Student: The target is a bacterial PepSY domain-containing protein.
Target sequence: MPDRTTLCVGDRIRLLAVPACDLAQREREIAAGNVNPNATATVIERIIANDPIVTIERVDKFGAAWFEVEFAEADGIHYHSLTILDDESWERLDP
Starting design, an antibody Fv with a heavy chain (HC) and a light chain (LC), each numbered straight along its own sequence: VH: QVQLQESGPGLVAPSQSLSITCTVSGFSLSEARMNWVRQPPGKGLEWLGMIWRKGDPGYNSALKSRLSISKDNSKSQVFLKMNSLHTDDTARYYCARLQSYALNYWGQGTTVTVSS VL: DIVLTQSPASLSASVGETVTITCRASGNLDNKVAWYQQKQGKSPQLLVYYADELGDGVPSRFSGSGSGTQYSLKINSLQPDDFGSYYCQHSDSNKITFGGGTKLEIK
The structures and the binding calls here all come out of computation; none of them is a laboratory measurement.
Round one is HC L98M/Y101S. In the starting design, HC Leu98 packs on the target's Tyr79. HC Tyr101 packs on target Tyr79, His80 and Ser81, and its side chain hydrogen-bonds to the backbone of Ser81. Is the effect on interface affinity enhancing, neutral or detrimental?

Tutor: Detrimental, by prediction, so the starting design remains the working design. Neither Met98 nor Ser101 is placed with any confidence, so there are no new contacts to read. A likely reason is size: serine is far too small to replace tyrosine's ring. The two mutations arrive together, though, so the loss can't be pinned on either.

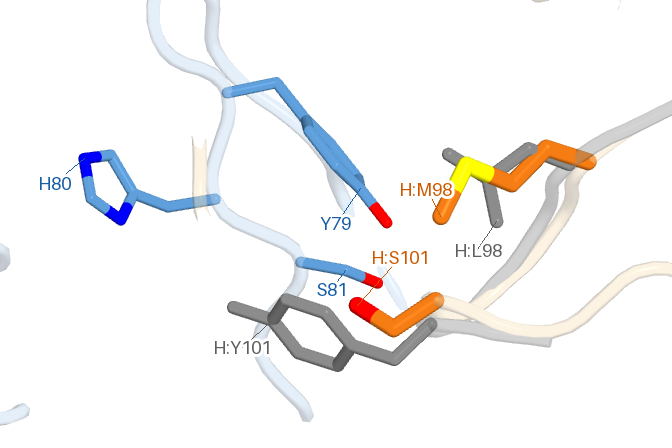
HC L98M/Y101S near target residues Tyr79, His80 and Ser81, with the old side chains in gray, the new ones in orange and the target's residues in blue. Here and below, any dashes link polar atoms that lie close in one sampled model; a bond that most other predictions lack is treated as absent in the text.

Student: Next is HC R33F, on its own. Arg33 packs on the target's Glu68, Glu70 and Tyr79 and forms salt bridges with both glutamates. How does the mutation change the binder's engagement with the target?

Tutor: It strengthens engagement, and by a large margin in the predictions. R33F joins the working design. Phe33 packs on the same three target residues without the salt bridges. Elsewhere, HC Arg97 gains a salt bridge with target Glu57, and the side chain of HC Arg53 gains a hydrogen bond to the backbone of Glu68. A few contacts disappear, including LC Asn94's hydrogen bond to target His78. The likely reason is that a greasy aromatic ring suits this spot, beside Tyr79, better than a charge does.

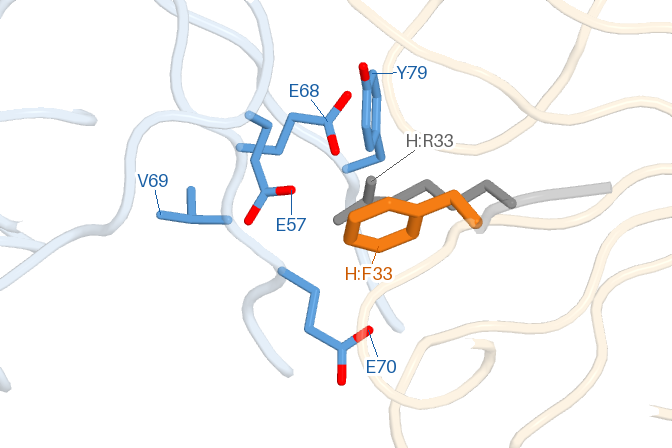
HC R33F with target residues Glu57, Glu68, Val69, Glu70 and Tyr79.

Student: Now HC E31Y with LC D92K. HC Glu31 sits near the target's Glu57, two negative charges close together, and LC Asp92 has no steady contact with the target. I need a binder at least as good as the working design. Does this variant clear that bar?

Tutor: No, it is predicted to fall well short, and the working design stands. Neither Tyr31 nor Lys92 gets a reliable position. The contacts don't explain this result: removing a like-charge neighbor might have been expected to help. With two mutations at once, it is also unclear which one does the harm.

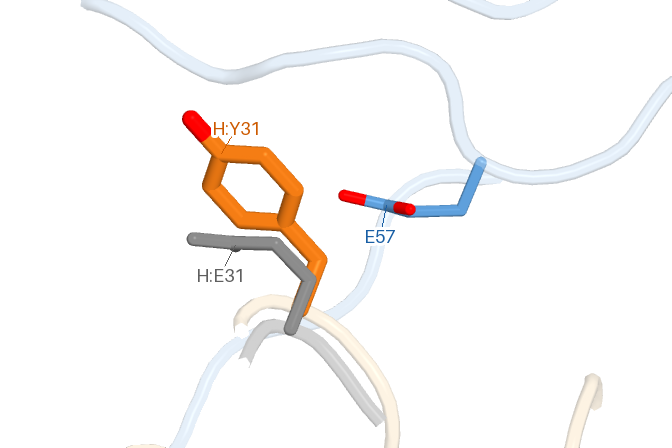
HC E31Y with target residue Glu57.

Student: The next round is HC F33A/K54R. Phe33 packs on target Glu68, Glu70 and Tyr79, while Lys54 makes only slight contact with Glu70. Is this pair likely to hurt the interaction with the target?

Tutor: Yes, the predictions say it hurts badly, and neither mutation is kept. The model is unsure where Ala33 and Arg54 sit. Alanine is probably too small to cover the surface that Phe33 covers. That fits the gain from R33F, although K54R could share the blame.

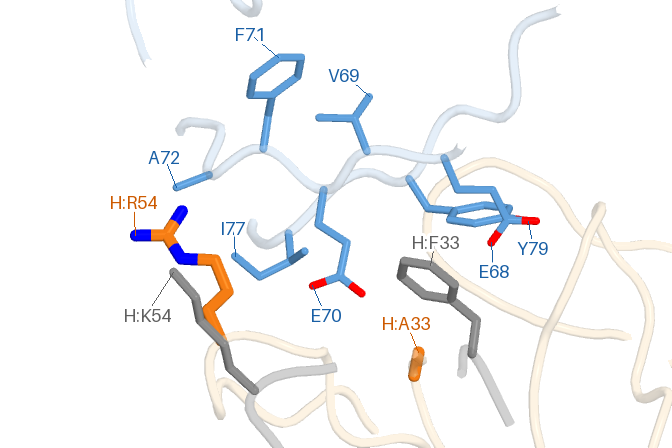
HC F33A/K54R with target residues Glu68, Val69, Glu70, Phe71, Ala72, Ile77 and Tyr79.

Student: On the light chain, the mutations are LC Y50L/G55Q. Tyr50 packs on the target's Trp66, and Gly55 only grazes Lys61. Pick the right word for the variant's binding: stronger or weaker?

Tutor: Weaker, according to the prediction, so the working design is unchanged. Leu50 still packs on target Trp66, but Gln55 holds no steady contact. Around them, HC Ser100 and LC Tyr49 stop packing on Trp66, and HC Arg53 stops packing on Glu70. LC Tyr49 does pick up a hydrogen bond to target Arg58. Leucine lacks the aromatic ring that tyrosine offers to Trp66, which may matter here, but G55Q changes at the same time.

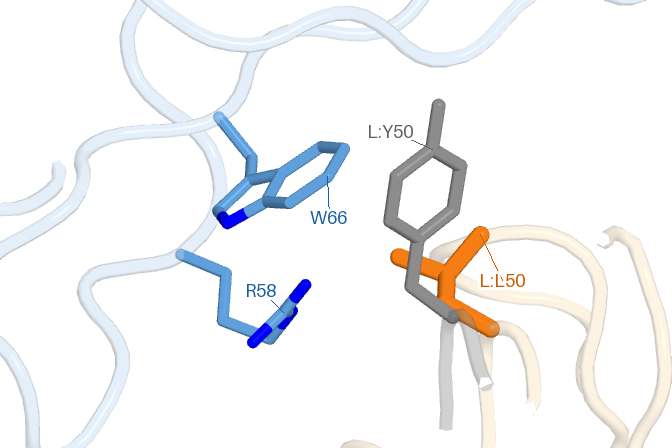
LC Y50L with target residues Arg58 and Trp66.

Student: Next, HC Q99L with LC N94K. The side chain of HC Gln99 hydrogen-bonds to the backbone of target Glu57. LC Asn94 lightly touches Ile77 and His78. Is the variant affinity-enhancing, affinity-reducing or neutral toward the target?

Tutor: Affinity-enhancing, as predicted, and both mutations enter the working design. Leu99 makes only light contact with target Glu57, Arg58, Glu68 and Tyr79. Lys94 packs on His78 and reaches Asp75, with a salt bridge and a side-chain hydrogen bond to its backbone. Opposite charges make that last pairing natural, but this round can't show whether it produces the gain or whether Q99L does.

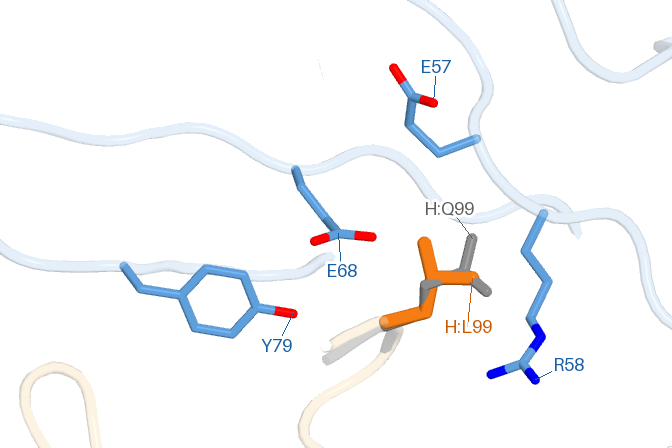
HC Q99L with target residues Glu57, Arg58, Glu68 and Tyr79.

Student: Back to position 33, with HC F33W plus LC Y50L. HC Phe33 packs on target Glu68, Glu70 and Tyr79, and LC Tyr50 packs on Trp66. Would you call the effect on affinity enhancing, neutral or detrimental?

Tutor: Detrimental, and strongly so in the predictions; the working design keeps Phe33 and Tyr50. On paper Trp33 looks busy, packing on target Glu68, Val69, Glu70 and Tyr79 and hydrogen-bonding to Glu70. Leu50 still packs on Trp66, though HC Ser100 and LC Tyr49 no longer do. The contact list doesn't account for so large a drop. Tryptophan's extra bulk may sit poorly here, but Y50L is also present, as it is in an earlier losing pair.

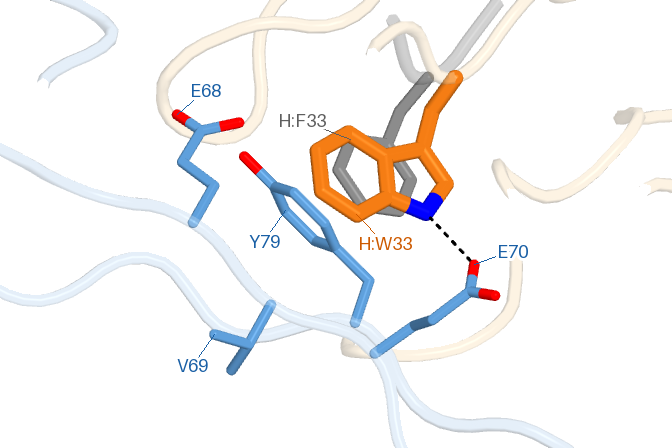
HC F33W with target residues Glu68, Val69, Glu70 and Tyr79.

Student: Then HC W52H/Y101Q. Trp52 packs on the target's Glu70 and Ile77. Tyr101 packs on Tyr79, His80 and Ser81, its backbone hydrogen-bonds to Tyr79, and its side chain hydrogen-bonds to the backbone of Ser81. How does this pair change engagement?

Tutor: It is predicted to weaken engagement severely, so neither mutation is carried forward. His52 and Gln101 both lack a dependable placement. Both replacements are more polar than what they replace, which probably suits these packed positions poorly. The pair doesn't tell us which loss costs more.

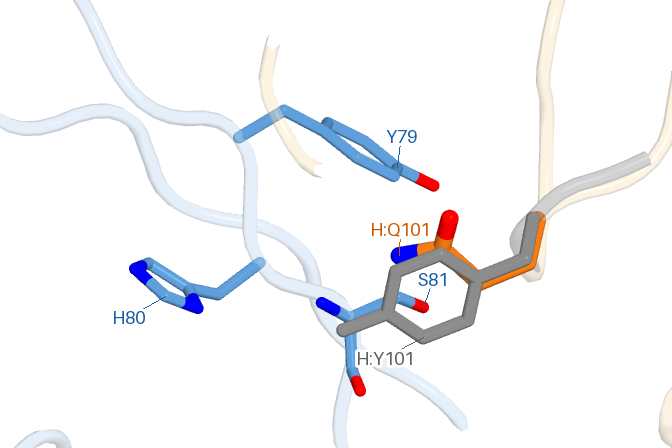
HC Y101Q with target residues Tyr79, His80 and Ser81.

Student: What about HC F33R/A102G? Phe33 packs on target Glu68, Glu70 and Tyr79, and Ala102 has no steady contact. Is this variant at least as good as the working design?

Tutor: No, it falls far short in the predictions, and Phe33 stays. Arg33 does regain salt bridges with target Glu68 and Glu70, and it packs on Glu68 and Tyr79. Gly102 still touches nothing steadily. Meanwhile HC Ser100 loses its hydrogen bond to Arg58, and LC Ser93 loses its bond to His78. Since R33F alone brings a large predicted gain, the likely reading is that salt bridges at this position don't make up for the lost aromatic ring. A102G may still contribute.

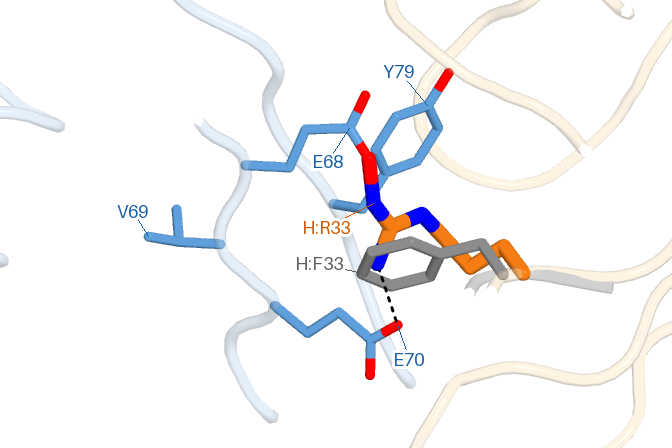
HC F33R with target residues Glu68, Val69, Glu70 and Tyr79.

Student: Next comes HC R53Y/Y101M. Arg53 forms a salt bridge with target Glu57, its side chain hydrogen-bonds to the backbone of Glu68, and its own backbone bonds to Glu70. Tyr101 has the same contacts as before with Tyr79, His80 and Ser81. Is the pair likely to hurt the interaction?

Tutor: Yes, very likely, with a large predicted loss, and the working design holds. Neither Tyr53 nor Met101 settles into a trustworthy pose. Tyrosine has no positive charge to pair with target Glu57, and methionine has neither a ring nor a hydroxyl. Either change could plausibly matter.

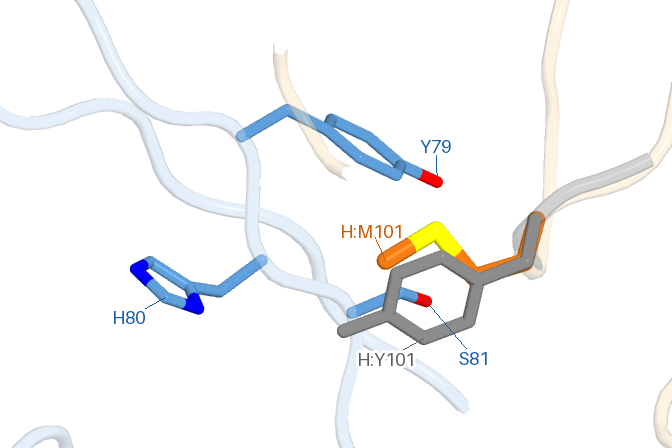
HC Y101M with target residues Tyr79, His80 and Ser81.

Student: Now HC L98T with LC Y50R. HC Leu98 packs on target Tyr79, and LC Tyr50 packs on Trp66. Stronger or weaker?

Tutor: Much weaker, if the prediction holds, so both original residues remain. The modelled positions of Thr98 and Arg50 are too uncertain to interpret. Threonine is smaller and more polar than leucine, and arginine swaps an aromatic ring for a charge, so both probably give up packing. The round doesn't separate them.

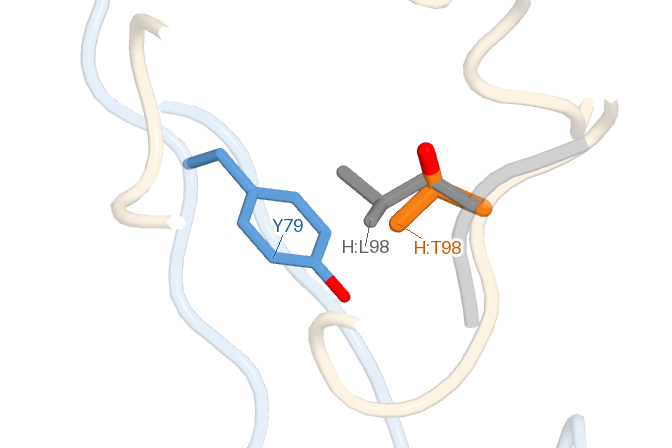
HC L98T with target residue Tyr79.

Student: A single mutation next, HC L99M. Leu99 lightly touches target Glu57, Arg58, Glu68 and Tyr79. Affinity-enhancing, affinity-reducing or neutral?

Tutor: Neutral, in the model's view, so the working design keeps Leu99. Met99 packs on target Glu57 and Arg58. Leucine and methionine are both hydrophobic and similar in size, which probably explains why the swap changes so little.

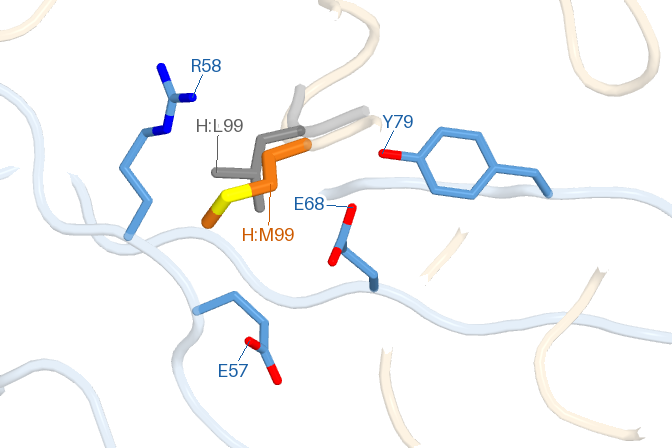
HC L99M with target residues Glu57, Arg58, Glu68 and Tyr79.

Student: Then HC R53Y/L99I. Arg53 has its salt bridge with target Glu57 and its hydrogen bonds to Glu68 and Glu70, while Leu99 touches its neighbors lightly. Enhancing, neutral or detrimental?

Tutor: Detrimental, with another large predicted loss; nothing changes in the working design. Tyr53 and Ile99 are both left without a confident position. Losing arginine's positive charge near target Glu57 is the likelier cause, since R53Y also appears in an earlier losing pair. It is never tried alone, however, so that remains an inference.

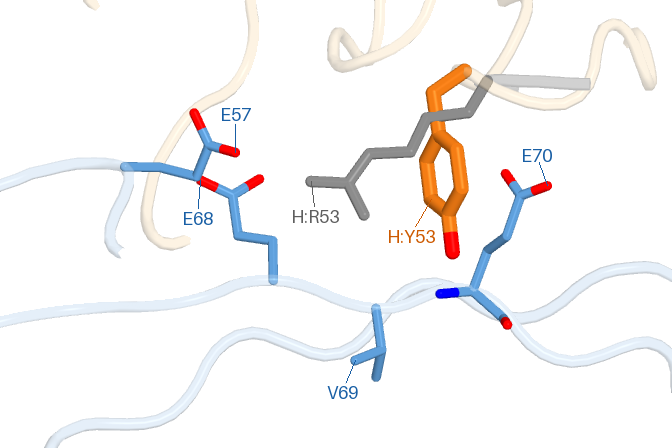
HC R53Y with target residues Glu57, Glu68, Val69 and Glu70.

Student: On the light chain, LC K94T by itself. Lys94 packs on the target's His78, forms a salt bridge with Asp75 and hydrogen-bonds to that residue's backbone. How does engagement change?

Tutor: It is predicted to stay about the same, so Lys94 remains for now. Thr94 keeps the packing on target His78 but gives up Asp75. HC Leu99 now packs on Glu57, and the backbone of HC Ser100 gains a hydrogen bond to Glu68. The salt bridge apparently adds little overall, perhaps because those other contacts compensate.

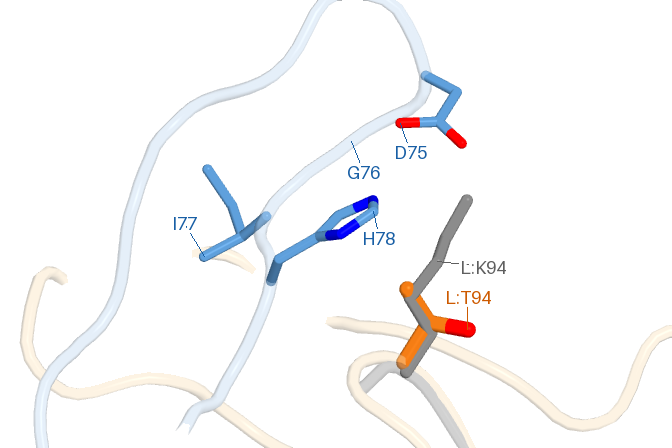
LC K94T with target residues Asp75, Gly76, Ile77 and His78.

Student: Now HC W52F together with LC K94T. HC Trp52 packs on target Glu70 and Ile77, and LC Lys94 has the Asp75 and His78 contacts just described. Does this variant match the working design?

Tutor: Yes, and it is predicted to surpass it, so both mutations are adopted. Phe52 packs on target Glu70, Ile77, His78 and Tyr79, a wider set than Trp52 has. Thr94 again packs on His78, and the side chain of LC Ser93 trades its bond to His78 for one to the backbone of Tyr79. Because K94T alone is neutral, the gain probably comes from W52F. The smaller aromatic ring seems to fit better.

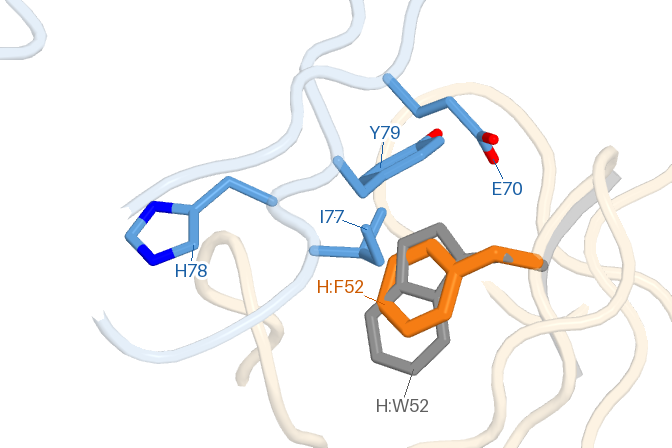
HC W52F with target residues Glu70, Ile77, His78 and Tyr79.

Student: Which design is the overall best, and what does this target want from a binder?

Tutor: The best is the one from the round just discussed, predicted to bind far better than the starting design. It differs from the start by HC R33F/W52F/Q99L and LC N94T.
Final design: VH: QVQLQESGPGLVAPSQSLSITCTVSGFSLSEAFMNWVRQPPGKGLEWLGMIFRKGDPGYNSALKSRLSISKDNSKSQVFLKMNSLHTDDTARYYCARLLSYALNYWGQGTTVTVSS VL: DIVLTQSPASLSASVGETVTITCRASGNLDNKVAWYQQKQGKSPQLLVYYADELGDGVPSRFSGSGSGTQYSLKINSLQPDDFGSYYCQHSDSTKITFGGGTKLEIK

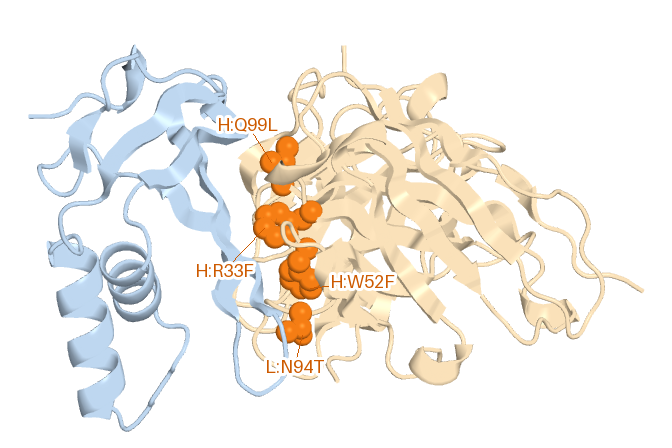
The whole final complex, with the target in pale blue, the binder in pale orange and the side chains that differ from the start as orange spheres.

Student: And the lessons, position by position?

Tutor: The predictions favor an aromatic surface on the heavy chain, set against target Glu68, Glu70, Ile77, His78 and Tyr79. At HC 33, phenylalanine is the choice: it clearly beats arginine, while alanine and tryptophan appear only in losing pairs. At HC 52, phenylalanine looks better than tryptophan, and histidine loses in company.

Keep HC Tyr101, which combines packing with hydrogen bonds; serine, glutamine and methionine there all belong to losing pairs. Keep HC Leu98 for its packing on target Tyr79, and HC Arg53 for its positive charge near Glu57, with the same caution about paired mutations. On the light chain, Tyr50 against target Trp66 is the safer choice, since leucine and arginine occur only in losing combinations.

Two positions are forgiving. HC 99 accepts leucine or methionine equally, and LC 94 accepts lysine or threonine.

What to avoid, then, is putting a charge at HC 33 just because glutamates are nearby, trimming the large side chains that pack on the target, or judging a mutation by its contact count. Trp33 gains contacts in a variant predicted to be much weaker.